Antibody Fv variants against a DUF2845 domain-containing protein

The target, a DUF2845 domain-containing protein from Gammaproteobacteria: MMKTTLLAALLLLASLAQASSTLRCGSELISLGDSAWEVLRKCGEPVNQSQLGLKLQRDEYGLRYDVGVEEWIYGPRNGMYHILRFEGGRLRDIRSERNL

The starting Fv: VH: QITLKESGPTLVKPTQTLTLTCTFSGFSLSTLGVVVSWIRQPPGKALEWLASIRGKYDKSNNPSLKSRLTVTKDTSKNQVVLTMTNMDPVDTATYYCARVIVGRHFAGVIDIWGQGTLVTVSS VL: DIQMTQSPSSLSTSVGDRVTITCRASQDISYYLAWYQQKPGKAPKLLIYAASKLASGVASRFSGSGSGTDFTFTISSLQPEDVATYFCQQGYSEHLTFGQGTKLEIK

Modelled complex:
Amino acid sequence: MMKTTLLAALLLLASLAQASSTLRCGSELISLGDSAWEVLRKCGEPVNQSQLGLKLQRDEYGLRYDVGVEEWIYGPRNGMYHILRFEGGRLRDIRSERNL
Amino acid sequence: QITLKESGPTLVKPTQTLTLTCTFSGFSLSTLGVVVSWIRQPPGKALEWLASIRGKYDKSNNPSLKSRLTVTKDTSKNQVVLTMTNMDPVDTATYYCARVIVGRHFAGVIDIWGQGTLVTVSS
Amino acid sequence: DIQMTQSPSSLSTSVGDRVTITCRASQDISYYLAWYQQKPGKAPKLLIYAASKLASGVASRFSGSGSGTDFTFTISSLQPEDVATYFCQQGYSEHLTFGQGTKLEIK
């Protein structure tokens, strides 16, 4: 009972995305909200870039507009891939995974 | 051989809208780390950055020119278009499109310039 | 915006002389500074990038140094073909800015 519950909890923890608010590229650090320019300047060219489509967003007045969604992949670095999602040219999500 | 060529009118009347097209040969506008910029140079004066575009939605304009500038990208035609409204004689300049490389060791380097096109704003 | 202040605005000197041009940024731009040569009626040509790195096909008499806010461009021995205007440019920010230029002439 306790061993199977602990194993399921460990497997669940291992399956969680390694989300973070920052990523280190050498001596540089990128953060959520950074522009694509800043990420390219700090981390260089990704190994892959994908256009994921459009996302509906709202401005500060509630008006709707579309932004482009991009996914950039860095790595592998020490067996890890770093998956960055940009919305409207701004970094919105950072994940780290061993397998794509 | 990679080339950039500006095309559009060379004479514009005050208040009119200028539209310039930059056509790229020898590389794809989809290349990562590549930004297309518009830069102008009034006769005998310093270069001034106008606008940049990397992705269809990833663009920026010189804040001193605010809503006068629109930059768009047509990947199927390998073209970038600059639109500048309400032209004035002080906007007389040579207009360049340029390839800007952004990367860990290069950030913001203009490695290729178009030939430039002189746009005169006069009655 | 990051202001680039370039000095001198013009320079007249002799073939074989050492030429020095300086550029100051209004804030720390690390090494994200490029130097360009522009001859009359022509588009600028990249000479130096990343403050000190020589662009492909550029003569070794051209060099650059500096980081942070203060940058120097040098021609070790001026040649007749080096008559041009020279500009610095920062690429730290996507809002690119340029020095006002240095017009180099031969006496």

Numbering is sequential along each chain. Antibody residues are marked VH or VL, and unmarked residues belong to the target. All structures and outcomes here were predicted by computer, and none was measured.

The site combined a helix bearing W37, L40 and R41 with neighboring loops and strand residues such as L54, E70 and W72. At the start, VH V35, V100 and V102 and VL E94 and L96 surrounded W37, while VL Y32 and Y92 lay against R41. CDR-H2 covered the strands.

The first design, VH D58M, was predicted to bind better and became the parent. In CDR-H2, the aspartate had only grazed A36 and G89, whereas methionine settled against A36, E70, W72 and F86. A flexible nonpolar chain probably suited this largely hydrophobic patch. Nearby, VH R54 switched its salt bridge from E70 to E45.

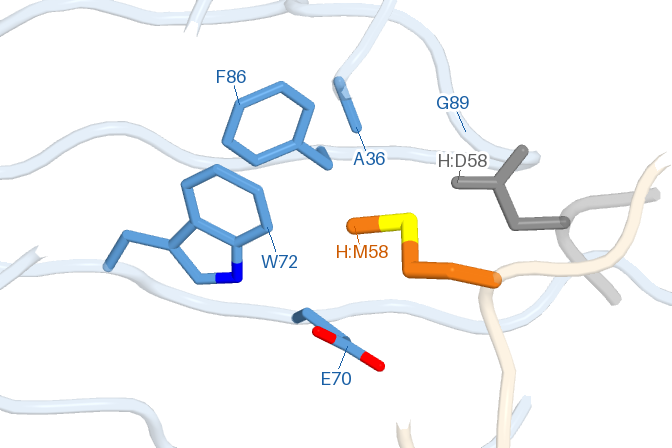
VH D58M, with the old side chain gray, the new one orange, and target A36, E70, W72, F86 and G89 blue. In every panel, a dashed line is a polar contact in that particular model; only those that persist from model to model count as bonds in the text.

With VH M58R, computed binding went down sharply. Arginine lost the packing on W72 and F86 and hardly engaged even E70, suggesting that its charged tip was a poor match for the aromatic surface.

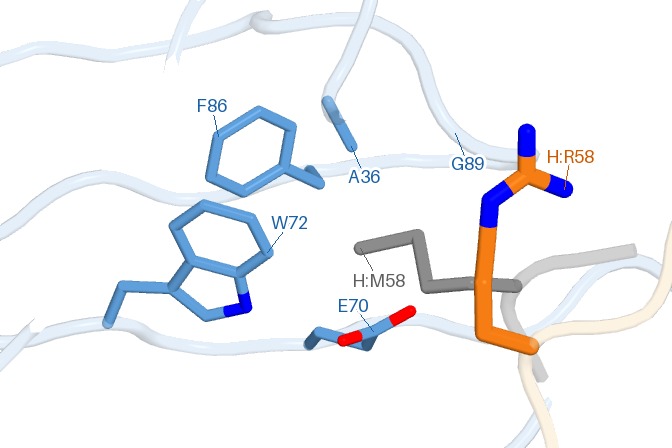
VH M58R beside target A36, E70, W72 and F86.

VH G33K/Y57T with VL G91M ranked far lower than the parent. No reliable pose emerged, so the cause was uncertain. Threonine removed a ring that had spanned Q51, G53, L54, G68 and E70, and either replaced glycine may have left too little room for a long side chain.

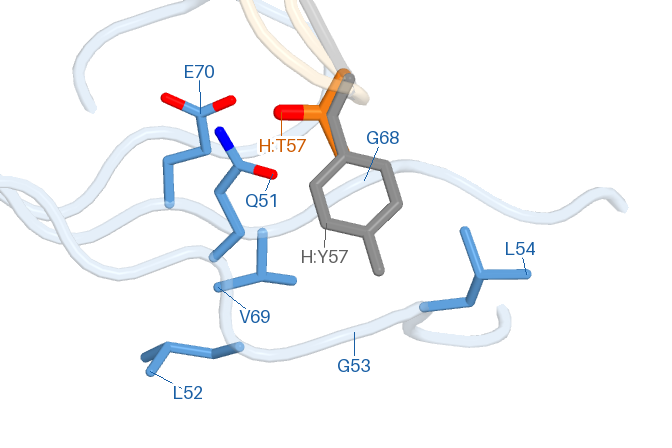
VH Y57T laid onto the parent's pose, near target Q51, G53, L54, G68 and E70.

The modelled interaction got weaker with VH R54F/Y57N. Phenylalanine touched A36 and L40 but could not replace the arginine's salt bridge to E45 or hydrogen bond to Q49. Asparagine made a backbone hydrogen bond to E70 in place of the tyrosine's broad packing. Either CDR-H2 change could have been responsible.

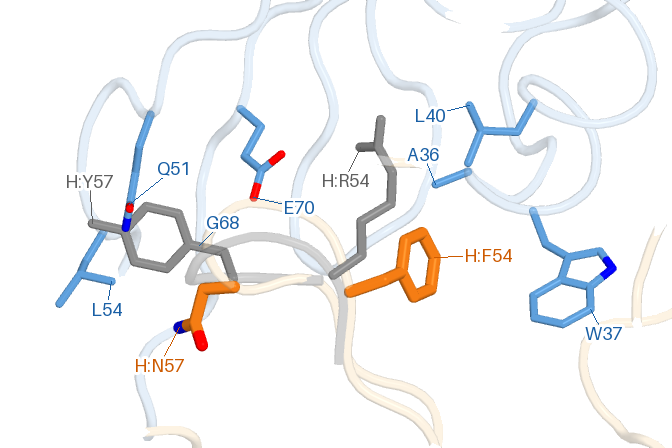
VH R54F/Y57N among target A36, L40, Q51, L54, G68 and E70.

Pairing VH M58Q with VL Y92W was computed to be unfavorable. Glutamine hydrogen-bonded to E70 but gave up A36, W72 and F86. The CDR-L3 tryptophan kept the tyrosine's backbone bonds to W37 and R41 and still rested on R41, making the loss of methionine the likelier cause.

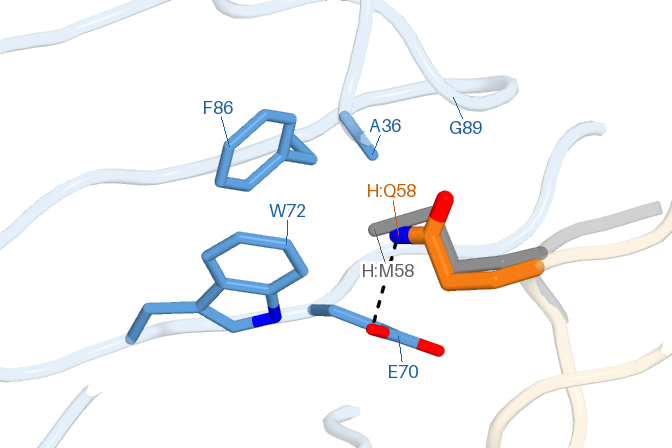
VH M58Q facing target A36, E70, W72 and F86.

VL E94W alone was predicted to bind far worse. This CDR-L3 glutamate had sat against W37, and the variant could not be placed with confidence. An indole may simply have been too bulky there.

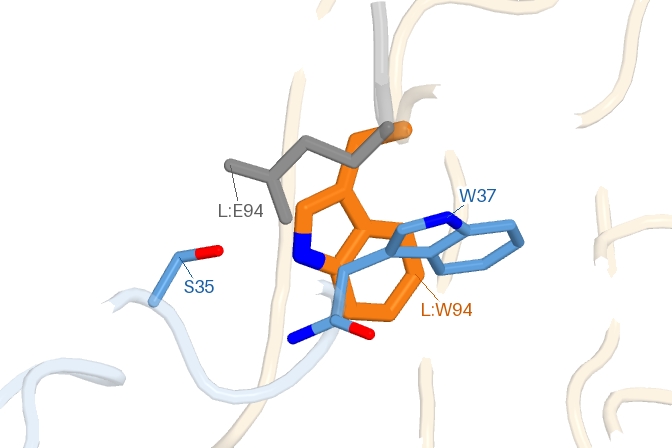
VL E94W next to target S35 and W37.

VH M58R with VL S93F ranked far lower and gave no dependable pose. The serine had only brushed W37. Since the arginine had already been very costly alone, the phenylalanine's effect could not be judged.

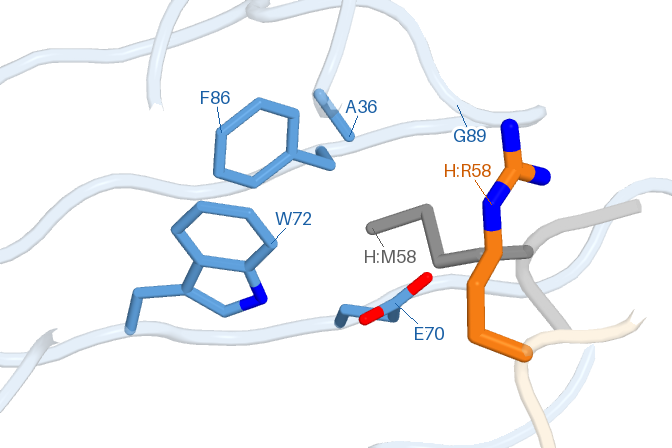
VH M58R with target A36, E70, W72, F86 and G89.

Computed binding went up with VH V35F/M58D, which became the parent. In CDR-H1, phenylalanine packed against W37, which valine had scarcely reached, and VH L32 gained contacts with L40, P46 and W72. The aspartate left methionine's patch and lay against G89, while VH R54 lost its links to L40, E45 and Q49.

Because VH D58 was the starting residue, this design differed from the start only by VH V35F. The phenylalanine therefore earned the credit over the start, plausibly by filling space beside the W37 ring. It was never tested together with VH M58.

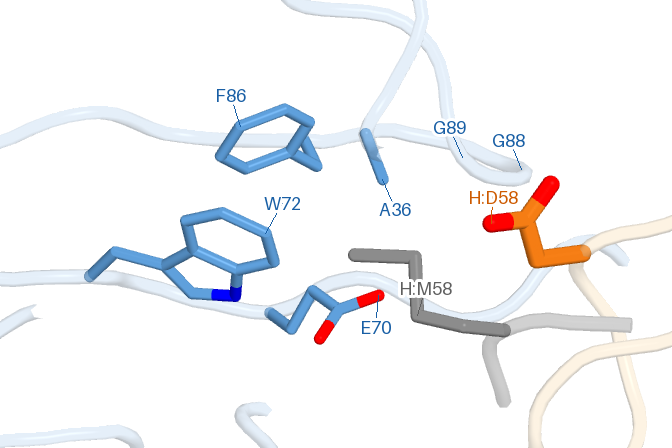
VH M58D near target A36, E70, W72, F86 and G89.

VL S93T left computed binding about level and was not kept. Both small hydroxyl side chains merely skimmed W37. The backbone hydrogen bond from VL G91 to W37 disappeared without evident cost.

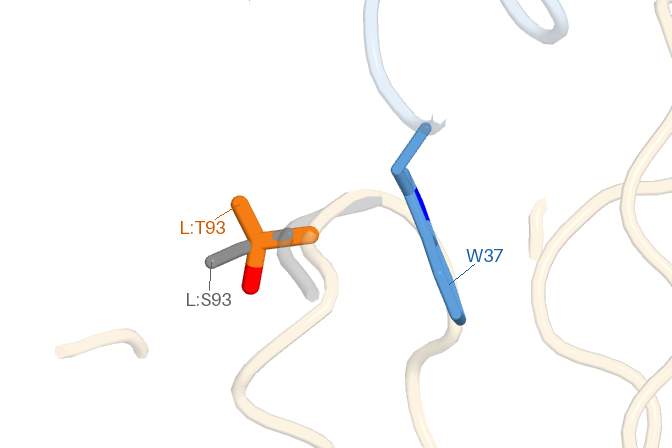
VL S93T beside target W37.

For VH R54S with VL E94G, the modelled interaction got much weaker. In this parent, the arginine formed a salt bridge with E70, and the glutamate formed one with R90 while leaning on W37. Serine made no lasting contact and glycine hardly met W37. Removing both charge pairs probably hurt, though their shares could not be separated.

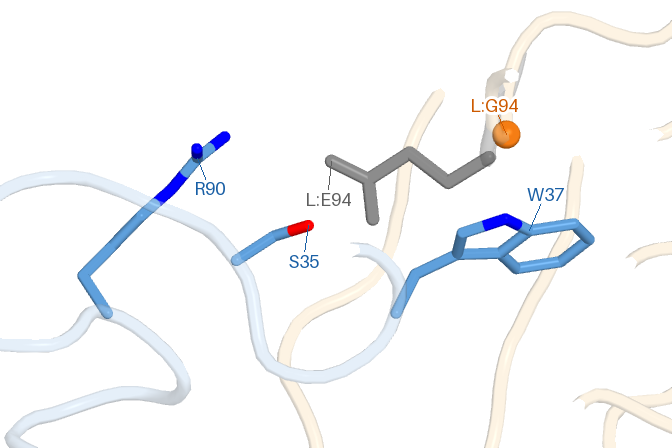
VL E94G with target S35, W37 and R90.

On its own, VH Y57N was predicted to bind worse. Tyrosine had covered L54, V67 and G68, whereas asparagine made only glancing contacts. That strand surface seemed to favor a broad ring over a short amide.

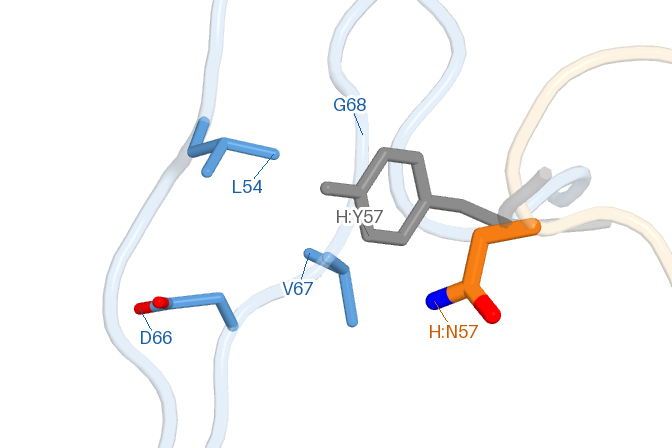
VH Y57N over target L54, D66, V67 and G68.

VH S30T/L32V/A107G ranked higher and was carried forward. In CDR-H1, threonine made no stable contact, like the serine before it, and valine kept P46 and Q49 while releasing L40 and W72. The CDR-H3 glycine largely withdrew from R41. Meanwhile VH F35 reached L40, VH V102 reached R41, and VH R104 hydrogen-bonded to the K42 backbone, although VL G91 and Y92 lost their backbone bonds to W37. Smaller side chains may have let the loops reseat on the helix, but no single mutation could be credited.

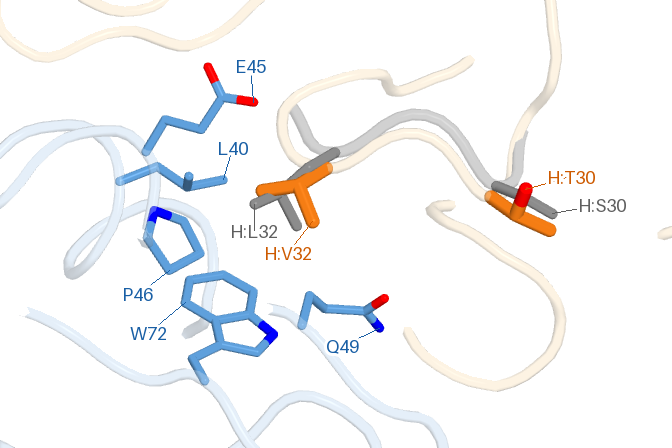
VH S30T/L32V with target L40, E45, P46, Q49 and W72.

VH G103F with VL E94I was computed to be strongly unfavorable, and its pose was uncertain. Isoleucine could not supply the glutamate's side-chain hydrogen bond to S35, and phenylalanine may have crowded CDR-H3 where glycine had passed close to L40 and R41.

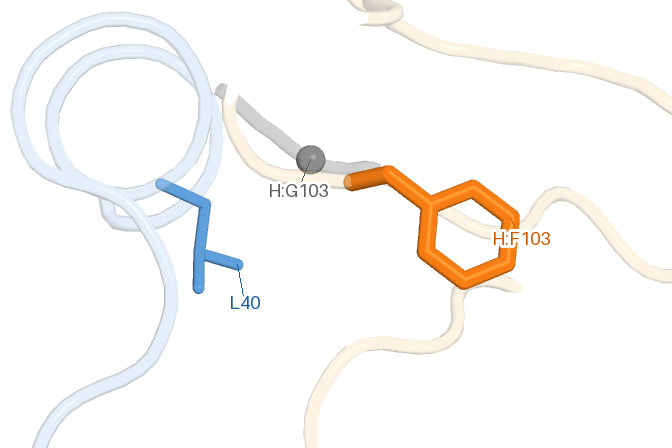
VH G103F laid onto the parent's pose, beside target L40.

VH R104S ranked about the same, so the parent stayed. The CDR-H3 arginine had run along K42, C43 and G44, bonding to the K42 backbone. Serine instead made a backbone-to-backbone hydrogen bond with L40, and VH V32 picked up E45, which may have offset the loss.

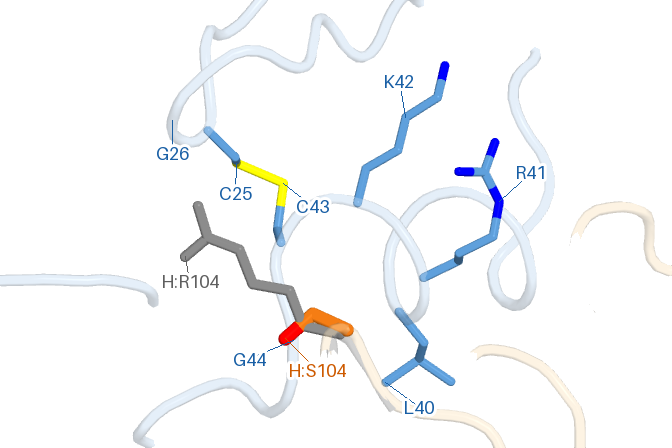
VH R104S near target L40, R41, K42, C43 and G44.

With VL Y92D, predicted binding was essentially unchanged, and the mutation was not retained. Aspartate kept the backbone bond to R41 and traded ring packing for a salt bridge to the same residue, apparently an even exchange.

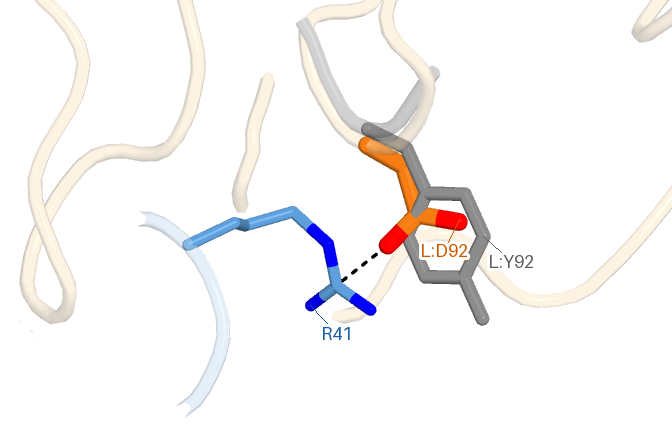
VL Y92D against target R41.

The best design overall carried VH S30T/L32V/V35F/A107G and was predicted to bind far better than the start: VH: QITLKESGPTLVKPTQTLTLTCTFSGFSLTTVGVFVSWIRQPPGKALEWLASIRGKYDKSNNPSLKSRLTVTKDTSKNQVVLTMTNMDPVDTATYYCARVIVGRHFGGVIDIWGQGTLVTVSS VL: DIQMTQSPSSLSTSVGDRVTITCRASQDISYYLAWYQQKPGKAPKLLIYAASKLASGVASRFSGSGSGTDFTFTISSLQPEDVATYFCQQGYSEHLTFGQGTKLEIK

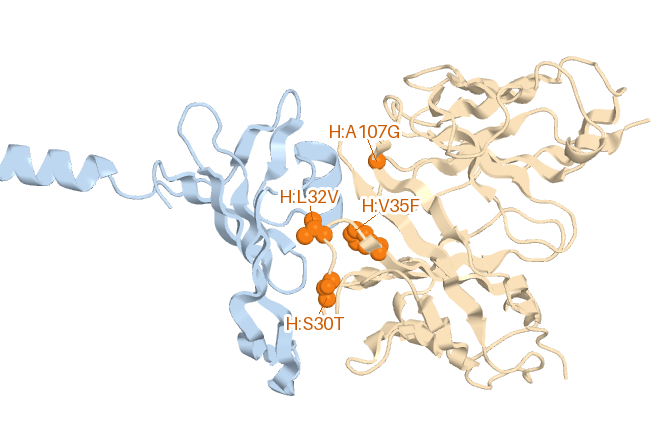
The whole final complex, with the target pale blue, the binder pale orange and side chains that differ from the start as orange spheres.

For this target, the predictions favored a nonpolar cradle around W37 and L40, built from an aromatic at VH 35 with VH V100, VH V102 and VL L96. Around it they favored tyrosine at VH 57 on the strands, arginine at VH 54 to pair with a target glutamate, glutamate at VL 94 beside S35 and W37, and the smaller VH V32 and G107 as part of a set with VH T30. R41 was held by VL Y32 and either tyrosine or aspartate at VL 92, while VL 93 tolerated threonine and VH 104 tolerated serine. VH 58 accepted aspartate, though methionine ranked higher alongside VH V35. The predictions argued against arginine at VH 58, a short polar residue at VH 57 and bulk at VL 94, and, less certainly, against replacing VH R54 or enlarging the interface glycines.